Q: A methionine, set between a serine and a proline in a loop, marks the site on this target, ABC-three component system middle component 7 from Actinomycetaceae. The binder is an antibody Fv.

Target sequence, possibly a single domain: MIRLPNKLYTYKESTLALFPPIMEALETGSMPVLELREAVREHIPSATDFIEALSLLLALGSLNLNDDEGTVEHAR

Starting binder: VH: QVQLQQSGAEVMKPGASVKISCKGTGYTLKDSSIEWVKQRPGHGLERIGEIYPNKDYANYNEKFRGKATFTADKSSKTAYMQLSSLTSEDSAVYYCARRNTKSSSDIYWGQGTSVTVSS VL: DVLMTQTPLSLPVSLGDQASISCRSSQSVSYLFVPNQLEWYLQKPGQSPKLLIYKASNRASGVPDRFSGSGSGTDFTLKISRVEAEDLGVYYCFQRGSIPPTFGGGTKLEIK

Predicted starting complex, target first:
Amino acid sequence: MIRLPNKLYTYKESTLALFPPIMEALETGSMPVLELREAVREHIPSATDFIEALSLLLALGSLNLNDDEGTVEHAR
Amino acid sequence: QVQLQQSGAEVMKPGASVKISCKGTGYTLKDSSIEWVKQRPGHGLERIGEIYPNKDYANYNEKFRGKATFTADKSSKTAYMQLSSLTSEDSAVYYCARRNTKSSSDIYWGQGTSVTVSS
Amino acid sequence: DVLMTQTPLSLPVSLGDQASISCRSSQSVSYLFVPNQLEWYLQKPGQSPKLLIYKASNRASGVPDRFSGSGSGTDFTLKISRVEAEDLGVYYCFQRGSIPPTFGGGTKLEIK
Repeated sequence: MIRLPNKLYTYKESTLALFPPIMEALETGSMPVLELREAVREHIPSATDFIEALSLLLALGSLNLNDDEGTVEHAR
Repeated sequence: QVQLQQSGAEVMKPGASVKISCKGTGYTLKDSSIEWVKQRPGHGLERIGEIYPNKDYANYNEKFRGKATFTADKSSKTAYMQLSSLTSEDSAVYYCARRNTKSSSDIYWGQGTSVTVSS
Repeated sequence: DVLMTQTPLSLPVSLGDQASISCRSSQSVSYLFVPNQLEWYLQKPGQSPKLLIYKASNRASGVPDRFSGSGSGTDFTLKISRVEAEDLGVYYCFQRGSIPPTFGGGTKLEIK
């Protein structure tokens, strides 16, 4: 379930707060999805939250997924 | 073309530490991981862990947590593995391998470094 | 850790035979939308390992088409349609679909 900031959910509780850790981890190069999950685990303990945030970043065009390799990188 | 050159063979005493180097050419650090693998004489391959040099990120298989430590020097494209508190069970050939994170079939192995721990 | 079990441990063959090597994982080696993160390596005597197959079924560059990989989930197979002398050595499967990545115990392909 995607949580957007509103009266019931603060920014810290929303899916939007999960974007910076993912984007920062990929600033220095591409990464396998599995390793990316482990690299951001401290900031995004929930696997469900990670999947939702990653999926949104891919859908928004902020990240590219290499389907053959299972890796992600910043979109340009 | 990718090339990895590992440091030479080491003969060590129990309790000492050893640092193995893995110097690479022909690739970029941005999209690289360096994996480390152990092979004892007459045994199979054992993954120790990996380091992403450009991200300051490393992971270790549980057996080697506390035994192995990875570092890297970005300017020289050299990865290092330090093994601490050596015992006879650490006698093995140690390999490094560079994997391109954008193309997983793009993996190249070093020639191996023999470590012998004698009592 | 994911246990990778290879069978057989030793596979004696005559040149020209077909050979089949099995690798079974204790858990799925797929993660999210990245399935079948399984590789096959050949290590010839005195040499470093060489990648043969990635993602269970894709041949690495320069690998002859007599090598084929198949399988999904937890059961994987490497087949060699006509064994040549250069194919002798130890074959390892390796999973990268679960943390930490792990090798199988190896299968030695040798002459009868």

How should I read what follows?

A: Every structure and every change in binding here is computed, and none is measured. HC and LC mark the antibody's heavy and light chains, each numbered sequentially, and residues with neither label belong to the target. Each variant is built on the best design so far, the incumbent, and compared with it.

Q: HC Ser103, in CDR-H3, only grazes target Glu69. Does HC S103N hurt binding?

A: No, predicted binding is essentially unchanged, and the starting design stays. Asparagine also just brushes Glu69, so either polar side chain probably contributes little.

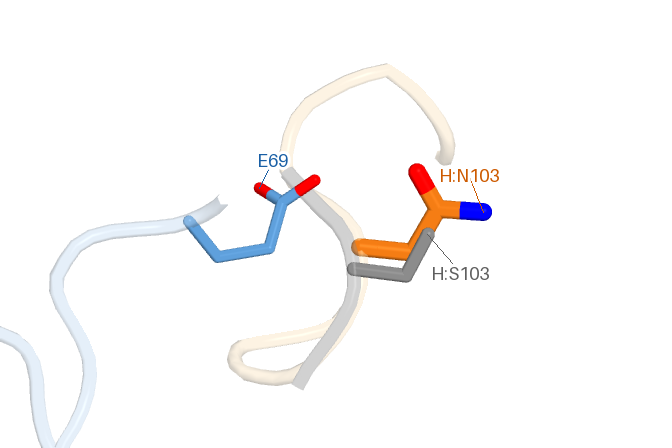
HC S103N beside target Glu69, with the old side chain gray, the new one orange and target residues blue. In every panel, a dashed line is a polar contact in that particular model; some don't hold up in repeat predictions, and the text doesn't count them.

Q: Next door, HC Lys102 rests on Ser30, hydrogen-bonds through its backbone to Asn66 and forms a salt bridge with Glu73. Is the HC K102R variant a stronger binder?

A: No, it is predicted to be equivalent and is set aside. Arginine keeps only the salt bridge, and HC Asp31 loses its bond to the Ser30 backbone. The retained positive charge may be what counts.

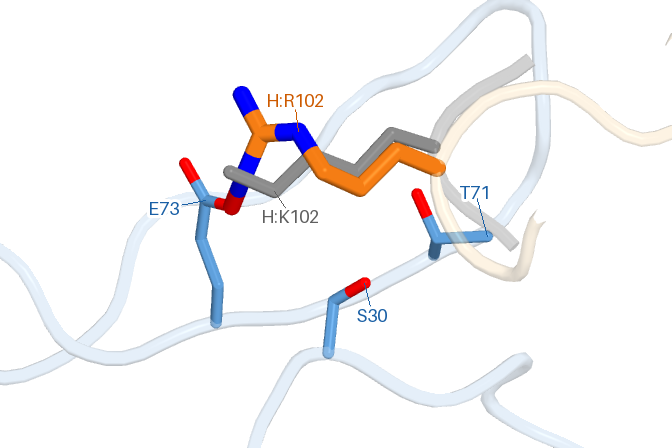
HC K102R with target Ser30, Thr71 and Glu73.

Q: HC Asn59 hydrogen-bonds to Glu35, HC Ser104 hydrogen-bonds to Glu69, and LC Phe33 lies against Leu65. Characterise the outcome of HC N59R, HC S104H and LC F33S together.

A: Unchanged binding is predicted, so none is kept. HC Arg59 pairs with the charge of Glu35 and touches Glu38, HC His104 holds Glu69 only through its backbone, and LC Ser33 has no lasting contact. Gains and losses may cancel.

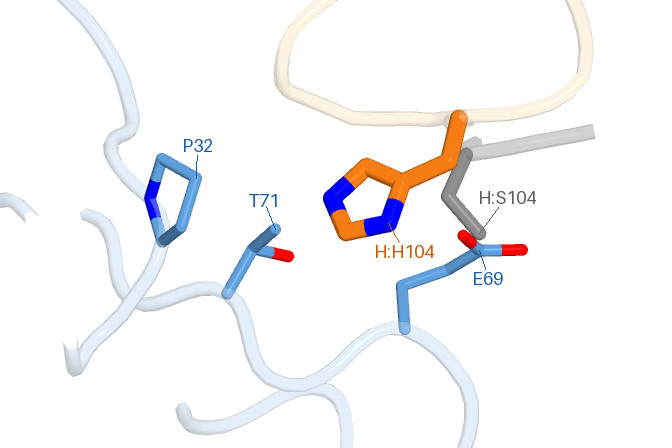
HC S104H with target Pro32, Glu69 and Thr71.

Q: HC Thr101, in CDR-H3, hydrogen-bonds to Ser30 and leans on Pro32. Suppose HC T101V were present. Would this become a poorer binder?

A: No, a better one by prediction, and it becomes the incumbent. Valine has a methyl in place of threonine's hydroxyl and nestles against Ser30, Met31 and Pro32. This stretch of loop seems to reward nonpolar contact more than the hydrogen bonds given up.

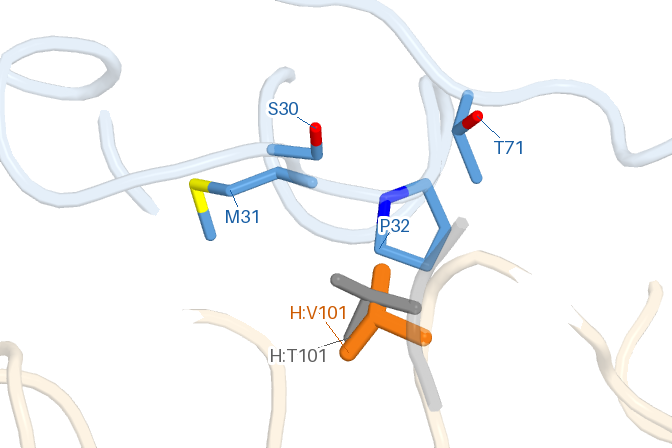
HC T101V with target Ser30, Met31, Pro32 and Thr71.

Q: HC Tyr52, in CDR-H2, covers Pro32 and Glu35, while HC Lys102 meets Ser30 and Glu73. Tell me plainly whether HC Y52T with HC K102V helps or harms.

A: It harms predicted binding greatly, and both are dropped. No reliable bound arrangement emerges. Losing the ring or the salt bridge could be responsible, but the two cannot be separated.

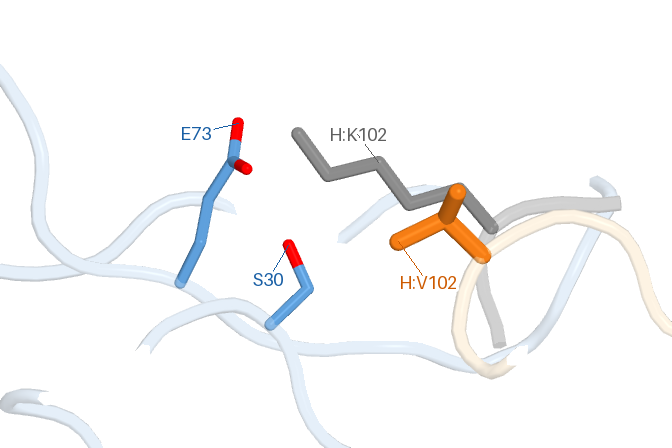
HC K102V with target Ser30 and Glu73.

Q: HC Lys55, in CDR-H2, hydrogen-bonds to the backbone of Ala25 and Gly29 and lies along Met31. Were the binder to carry HC K55V, how would it fare?

A: Likely worse than the incumbent, which stays. Valine touches Gly29 and Met31 but cannot make those bonds, and HC Val101 slips off Met31. Lysine's reach and amino group probably suit the backbone carbonyls where the helix gives way to the loop.

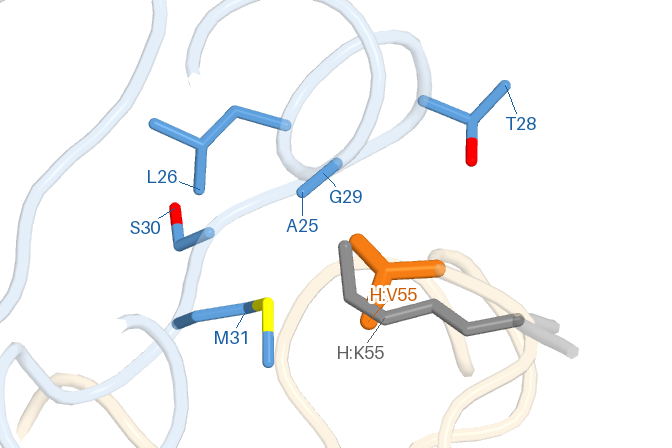
HC K55V with target Ala25, Leu26, Thr28, Gly29, Ser30 and Met31.

Q: HC Asp56 has no stable contact, and LC Ile99, in CDR-L3, sits on Leu34 and Glu38. Does combining HC D56N and LC I99S hurt binding?

A: No, it is predicted to help, and both edits carry forward. HC Asn56 still stays clear of the target, LC Ser99 touches Glu38, and HC Tyr52 gains Met31. A small polar residue may suit Glu38, or shedding a negative charge may help near an acidic surface. Neither edit can claim the credit alone.

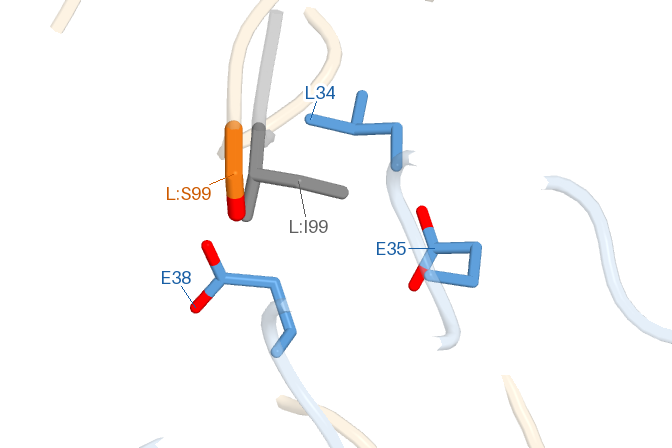
LC I99S with target Leu34, Glu35 and Glu38.

Q: HC Glu50 abuts the like-charged Glu35. HC Tyr57 lies on Met31 and Ala39, bonding to the latter's backbone, and HC Ser104 bonds to Glu69. Is the variant with HC E50N, HC Y57S and HC S104Q stronger?

A: No, it is predicted to be far weaker and is discarded. HC Asn50 hardly reaches Glu35 and HC Ser57 loses hold of the target, although HC Gln104 engages Glu69. Several neighbouring CDR-H2 contacts also go. Losing the ring may outweigh any relief from repulsion, though no edit is isolated.

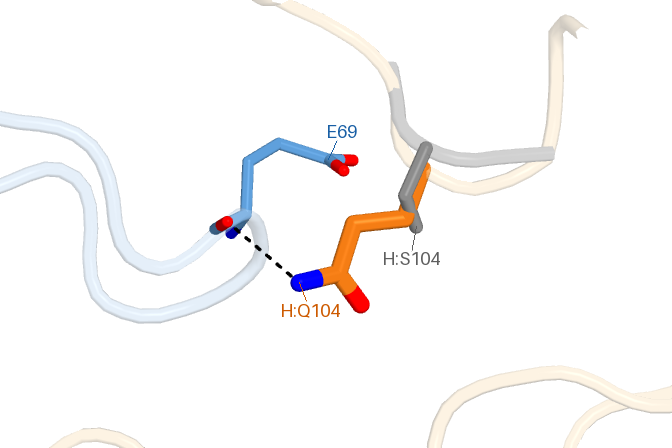
HC S104Q beside target Glu69.

Q: LC Val34, in CDR-L1, touches Gly70. Characterise the outcome of LC V34M.

A: Binding is unchanged in the prediction, so valine stays. Methionine reaches Glu69 as well as Gly70, while LC Tyr31 loses Arg37. The extra length appears to bring no net benefit.

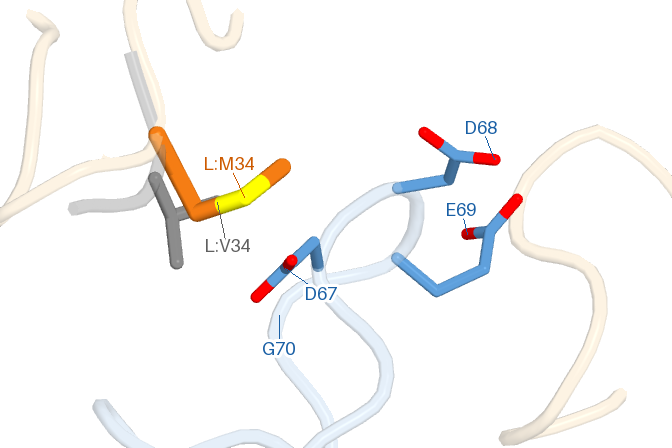
LC V34M with target Asp67, Asp68, Glu69 and Gly70.

Q: HC Val101 sits against Ser30, Met31 and Pro32, and LC Ser99 against Glu38. Suppose HC V101T and LC S99I restored the starting residues. Would the binder be poorer?

A: Yes, much poorer by prediction, and the incumbent stands. Threonine bonds to Ser30 but gives up valine's packing, isoleucine regains Leu34, and LC Lys55 loses a salt bridge to Glu69. This fits the earlier preference for valine, though both edits may contribute.

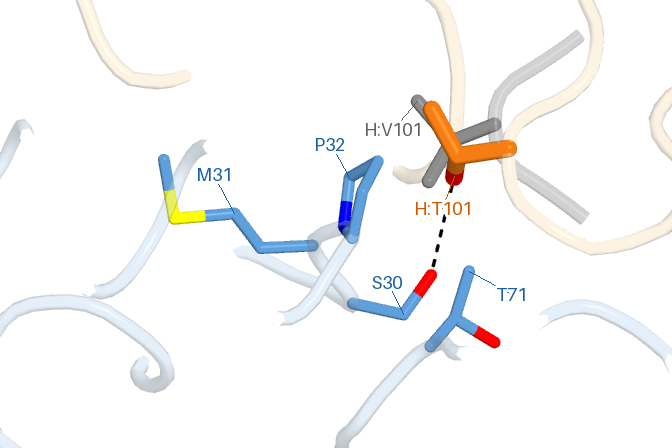
HC V101T with target Ser30, Met31, Pro32 and Thr71.

Q: HC Lys30, in CDR-H1, skims Thr28. Tell me plainly whether HC K30Y helps or harms.

A: Neither, really, as modelled, and it is not adopted. Tyrosine rests on Thr28 and Gly29, while LC Lys55 loses its bridge to Glu69. Added contact at this edge seems to be worth little.

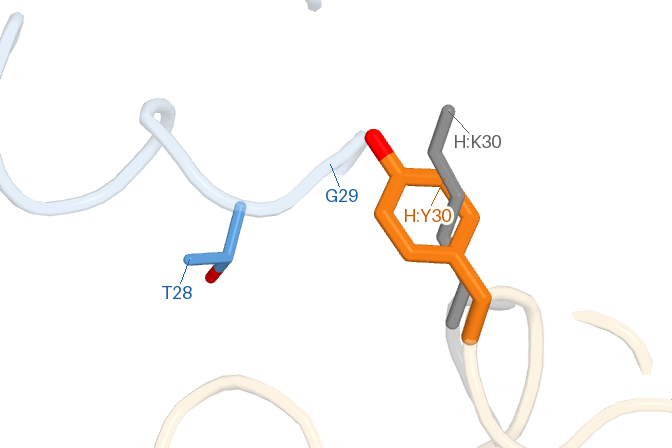
HC K30Y with target Thr28 and Gly29.

Q: HC Tyr57 meets Met31 and Ala39, HC Asn100 has no persistent contact, and LC Leu32 touches Ile51. With HC Y57W, HC N100Y and LC L32T, how would the binder fare?

A: Likely better than the incumbent, which it replaces. Tryptophan spans Met31 and the helix residues Glu35, Glu38 and Ala39. HC Tyr100 stays off the target, and LC Thr32 keeps Ile51. Nearby, LC Tyr31 gains Ile51 and LC Phe33 gains Leu54, while HC Tyr52 leaves Met31 and Pro32. The broader ring is a plausible cause, but so is a resettled CDR-L1.

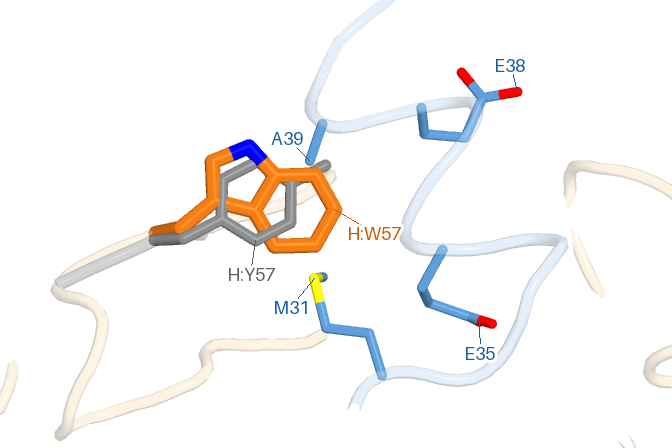
HC Y57W with target Met31, Glu35, Glu38 and Ala39.

Q: HC Trp57 now covers that patch, and LC Arg96 lightly brushes Pro32 and Leu34. Does HC W57H with LC R96L hurt binding?

A: Yes, it is predicted to hurt badly, and neither is kept. The variant has no dependable docked position, so contacts cannot explain the result. Histidine may be too small and polar, or the arginine may support the antibody's loops.

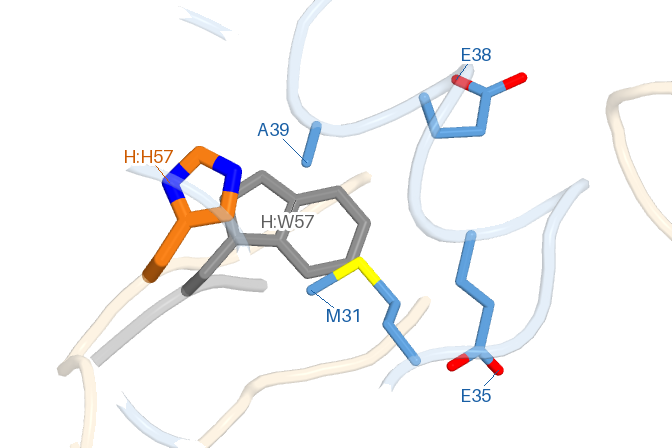
HC W57H with target Met31, Glu35, Glu38 and Ala39.

Q: HC Lys30 touches Gly29, and LC Tyr31 lies on Val33, Leu34 and Ile51. Is the variant with HC K30I and LC Y31R stronger?

A: No, far weaker in the prediction, so the incumbent remains. The antibody docks differently, with HC Ile30 off the target and LC Arg31 against Glu24. A charged side chain probably suits tyrosine's hydrophobic patch poorly, though the HC edit may share the blame.

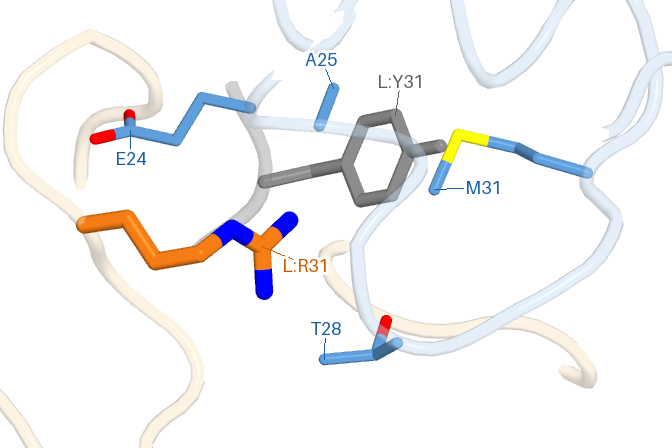
LC Y31R with target Glu24, Ala25, Thr28 and Met31, the old binder overlaid on the new pose.

Q: HC Trp57 bridges Met31 and the helix, LC Tyr31 covers its hydrophobic patch, and LC Ser99 touches Leu34 and hydrogen-bonds to Glu38. Characterise the outcome of HC W57Y, LC Y31F and LC S99I.

A: Impaired binding is predicted, and all are dropped. HC Tyr57 misses Glu35 and Glu38, LC Phe31 misses Ile51, and LC Ile99 keeps its neighbours but cannot bond to Glu38. Each loss could contribute, and the contacts gained elsewhere in CDR-H2 apparently do not compensate.

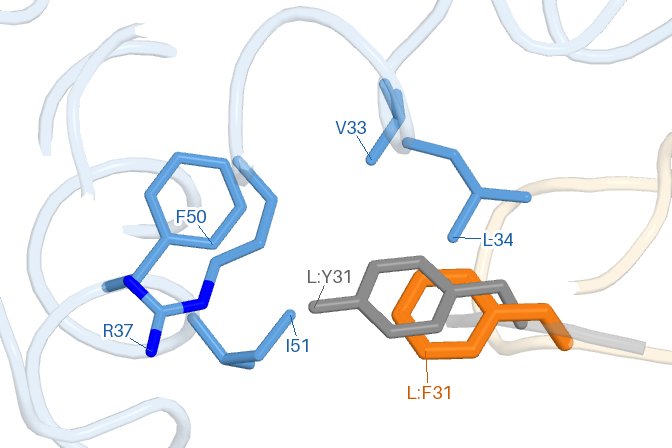
LC Y31F with target Val33, Leu34, Arg37, Phe50 and Ile51.

Q: HC Asp31 bonds to the Ser30 backbone, LC Lys55 in CDR-L2 forms salt bridges with Asp68 and Glu69, and LC Ser99 bonds to Glu38. Suppose HC D31N, LC K55P and LC S99G were present. Would the binder be poorer?

A: Yes, a poorer one is expected, and the incumbent holds. In an altered pose, HC Asn31 grazes Thr28, LC Pro55 loses contact, and the backbone of LC Gly99 bonds to Arg41. Removing several polar anchors at once probably lets the antibody shift.

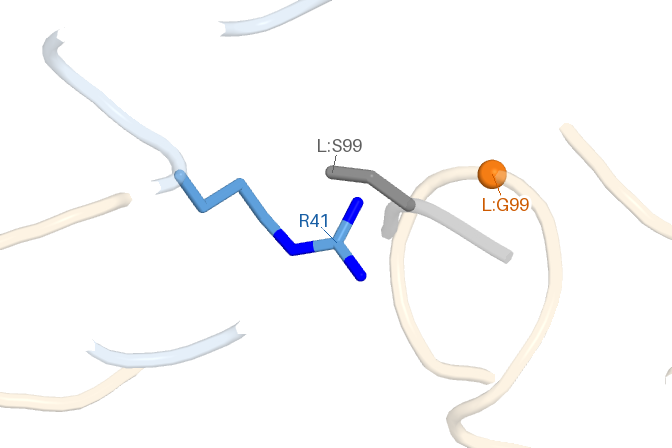
LC S99G with target Arg41, the old binder overlaid on the new pose.

Q: HC Asp31 and HC Lys102 both meet Ser30, the lysine also pairs with Glu73, and HC Ser103 skims Glu69. Tell me plainly whether HC D31M, HC K102M and HC S103A help or harm.

A: Together they harm predicted binding severely and are rejected. No trustworthy complex emerges. As with valine at HC position 102, the lost charge is a suspect, but again other edits accompany it.

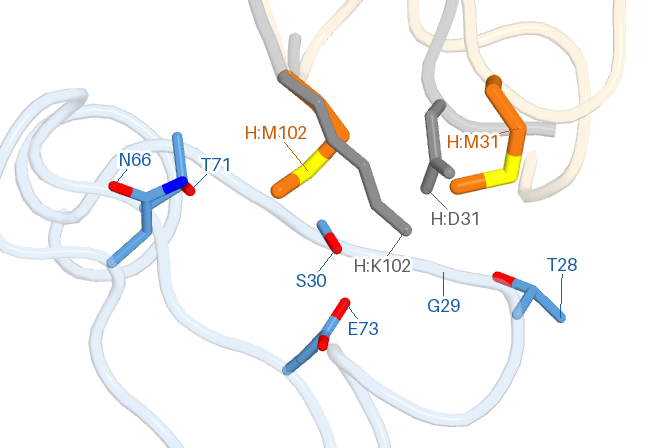
HC K102M and HC D31M with target Thr28, Gly29, Ser30, Asn66, Thr71 and Glu73, the variant overlaid on the earlier design's pose.

Q: HC Val101 is tucked against Ser30, Met31, Pro32 and Thr71. Were the binder to carry HC V101S, how would it fare?

A: Likely far worse than the incumbent, so valine stays. Serine bonds to the Ser30 backbone but forfeits the packing, and contacts of HC Trp57, LC Lys55 and LC Ser99 thin out. As with threonine, a hydroxyl seems a poor substitute for nonpolar bulk here.

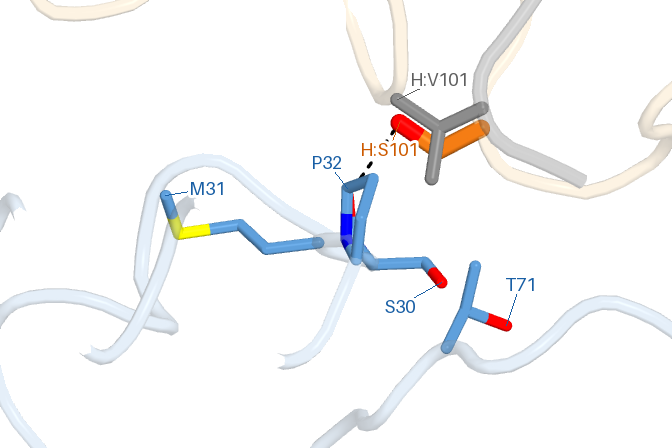
HC V101S with target Ser30, Met31, Pro32 and Thr71.

Q: Which design comes out best overall?

A: The one carrying HC D56N, HC Y57W, HC N100Y, HC T101V, LC L32T and LC I99S. It is predicted to bind far better than the start, with moderate confidence in the modelled interface.

Final sequence: VH: QVQLQQSGAEVMKPGASVKISCKGTGYTLKDSSIEWVKQRPGHGLERIGEIYPNKNWANYNEKFRGKATFTADKSSKTAYMQLSSLTSEDSAVYYCARRYVKSSSDIYWGQGTSVTVSS VL: DVLMTQTPLSLPVSLGDQASISCRSSQSVSYTFVPNQLEWYLQKPGQSPKLLIYKASNRASGVPDRFSGSGSGTDFTLKISRVEAEDLGVYYCFQRGSSPPTFGGGTKLEIK

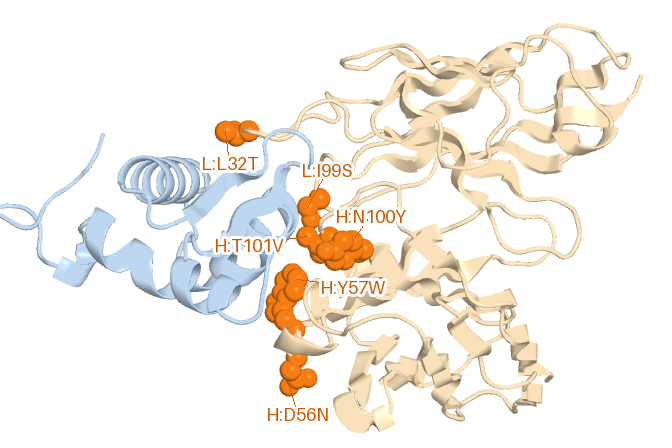
The whole final complex, with the target pale blue, the binder pale orange and side chains that differ from the start as orange spheres.

Q: What does this target want from a binder?

A: The predictions most clearly favor two features at the loop around target Met31, each supported by single edits. One is nonpolar valine at HC 101, and the other is lysine at HC 55, reaching the backbone of Ala25 and Gly29.

Evidence from combined edits also favors large aromatic side chains: HC Trp57 across Met31 and the helix, HC Tyr52 on Glu35, and LC Tyr31 on Val33, Leu34 and Ile51. Acidic residues appear to want complementary partners, with lysine or arginine at HC 102 for Glu73, LC Lys55 for Asp68 and Glu69, and small, polar LC Ser99 for Glu38.

The substitutions at HC 30, HC 103 and LC 34 make little predicted difference when tried alone. The predictions argue against a hydroxyl at HC 101, against shrinking the aromatic side chains, against a charge on the hydrophobic patch, and against removing the positive charges that anchor the interface.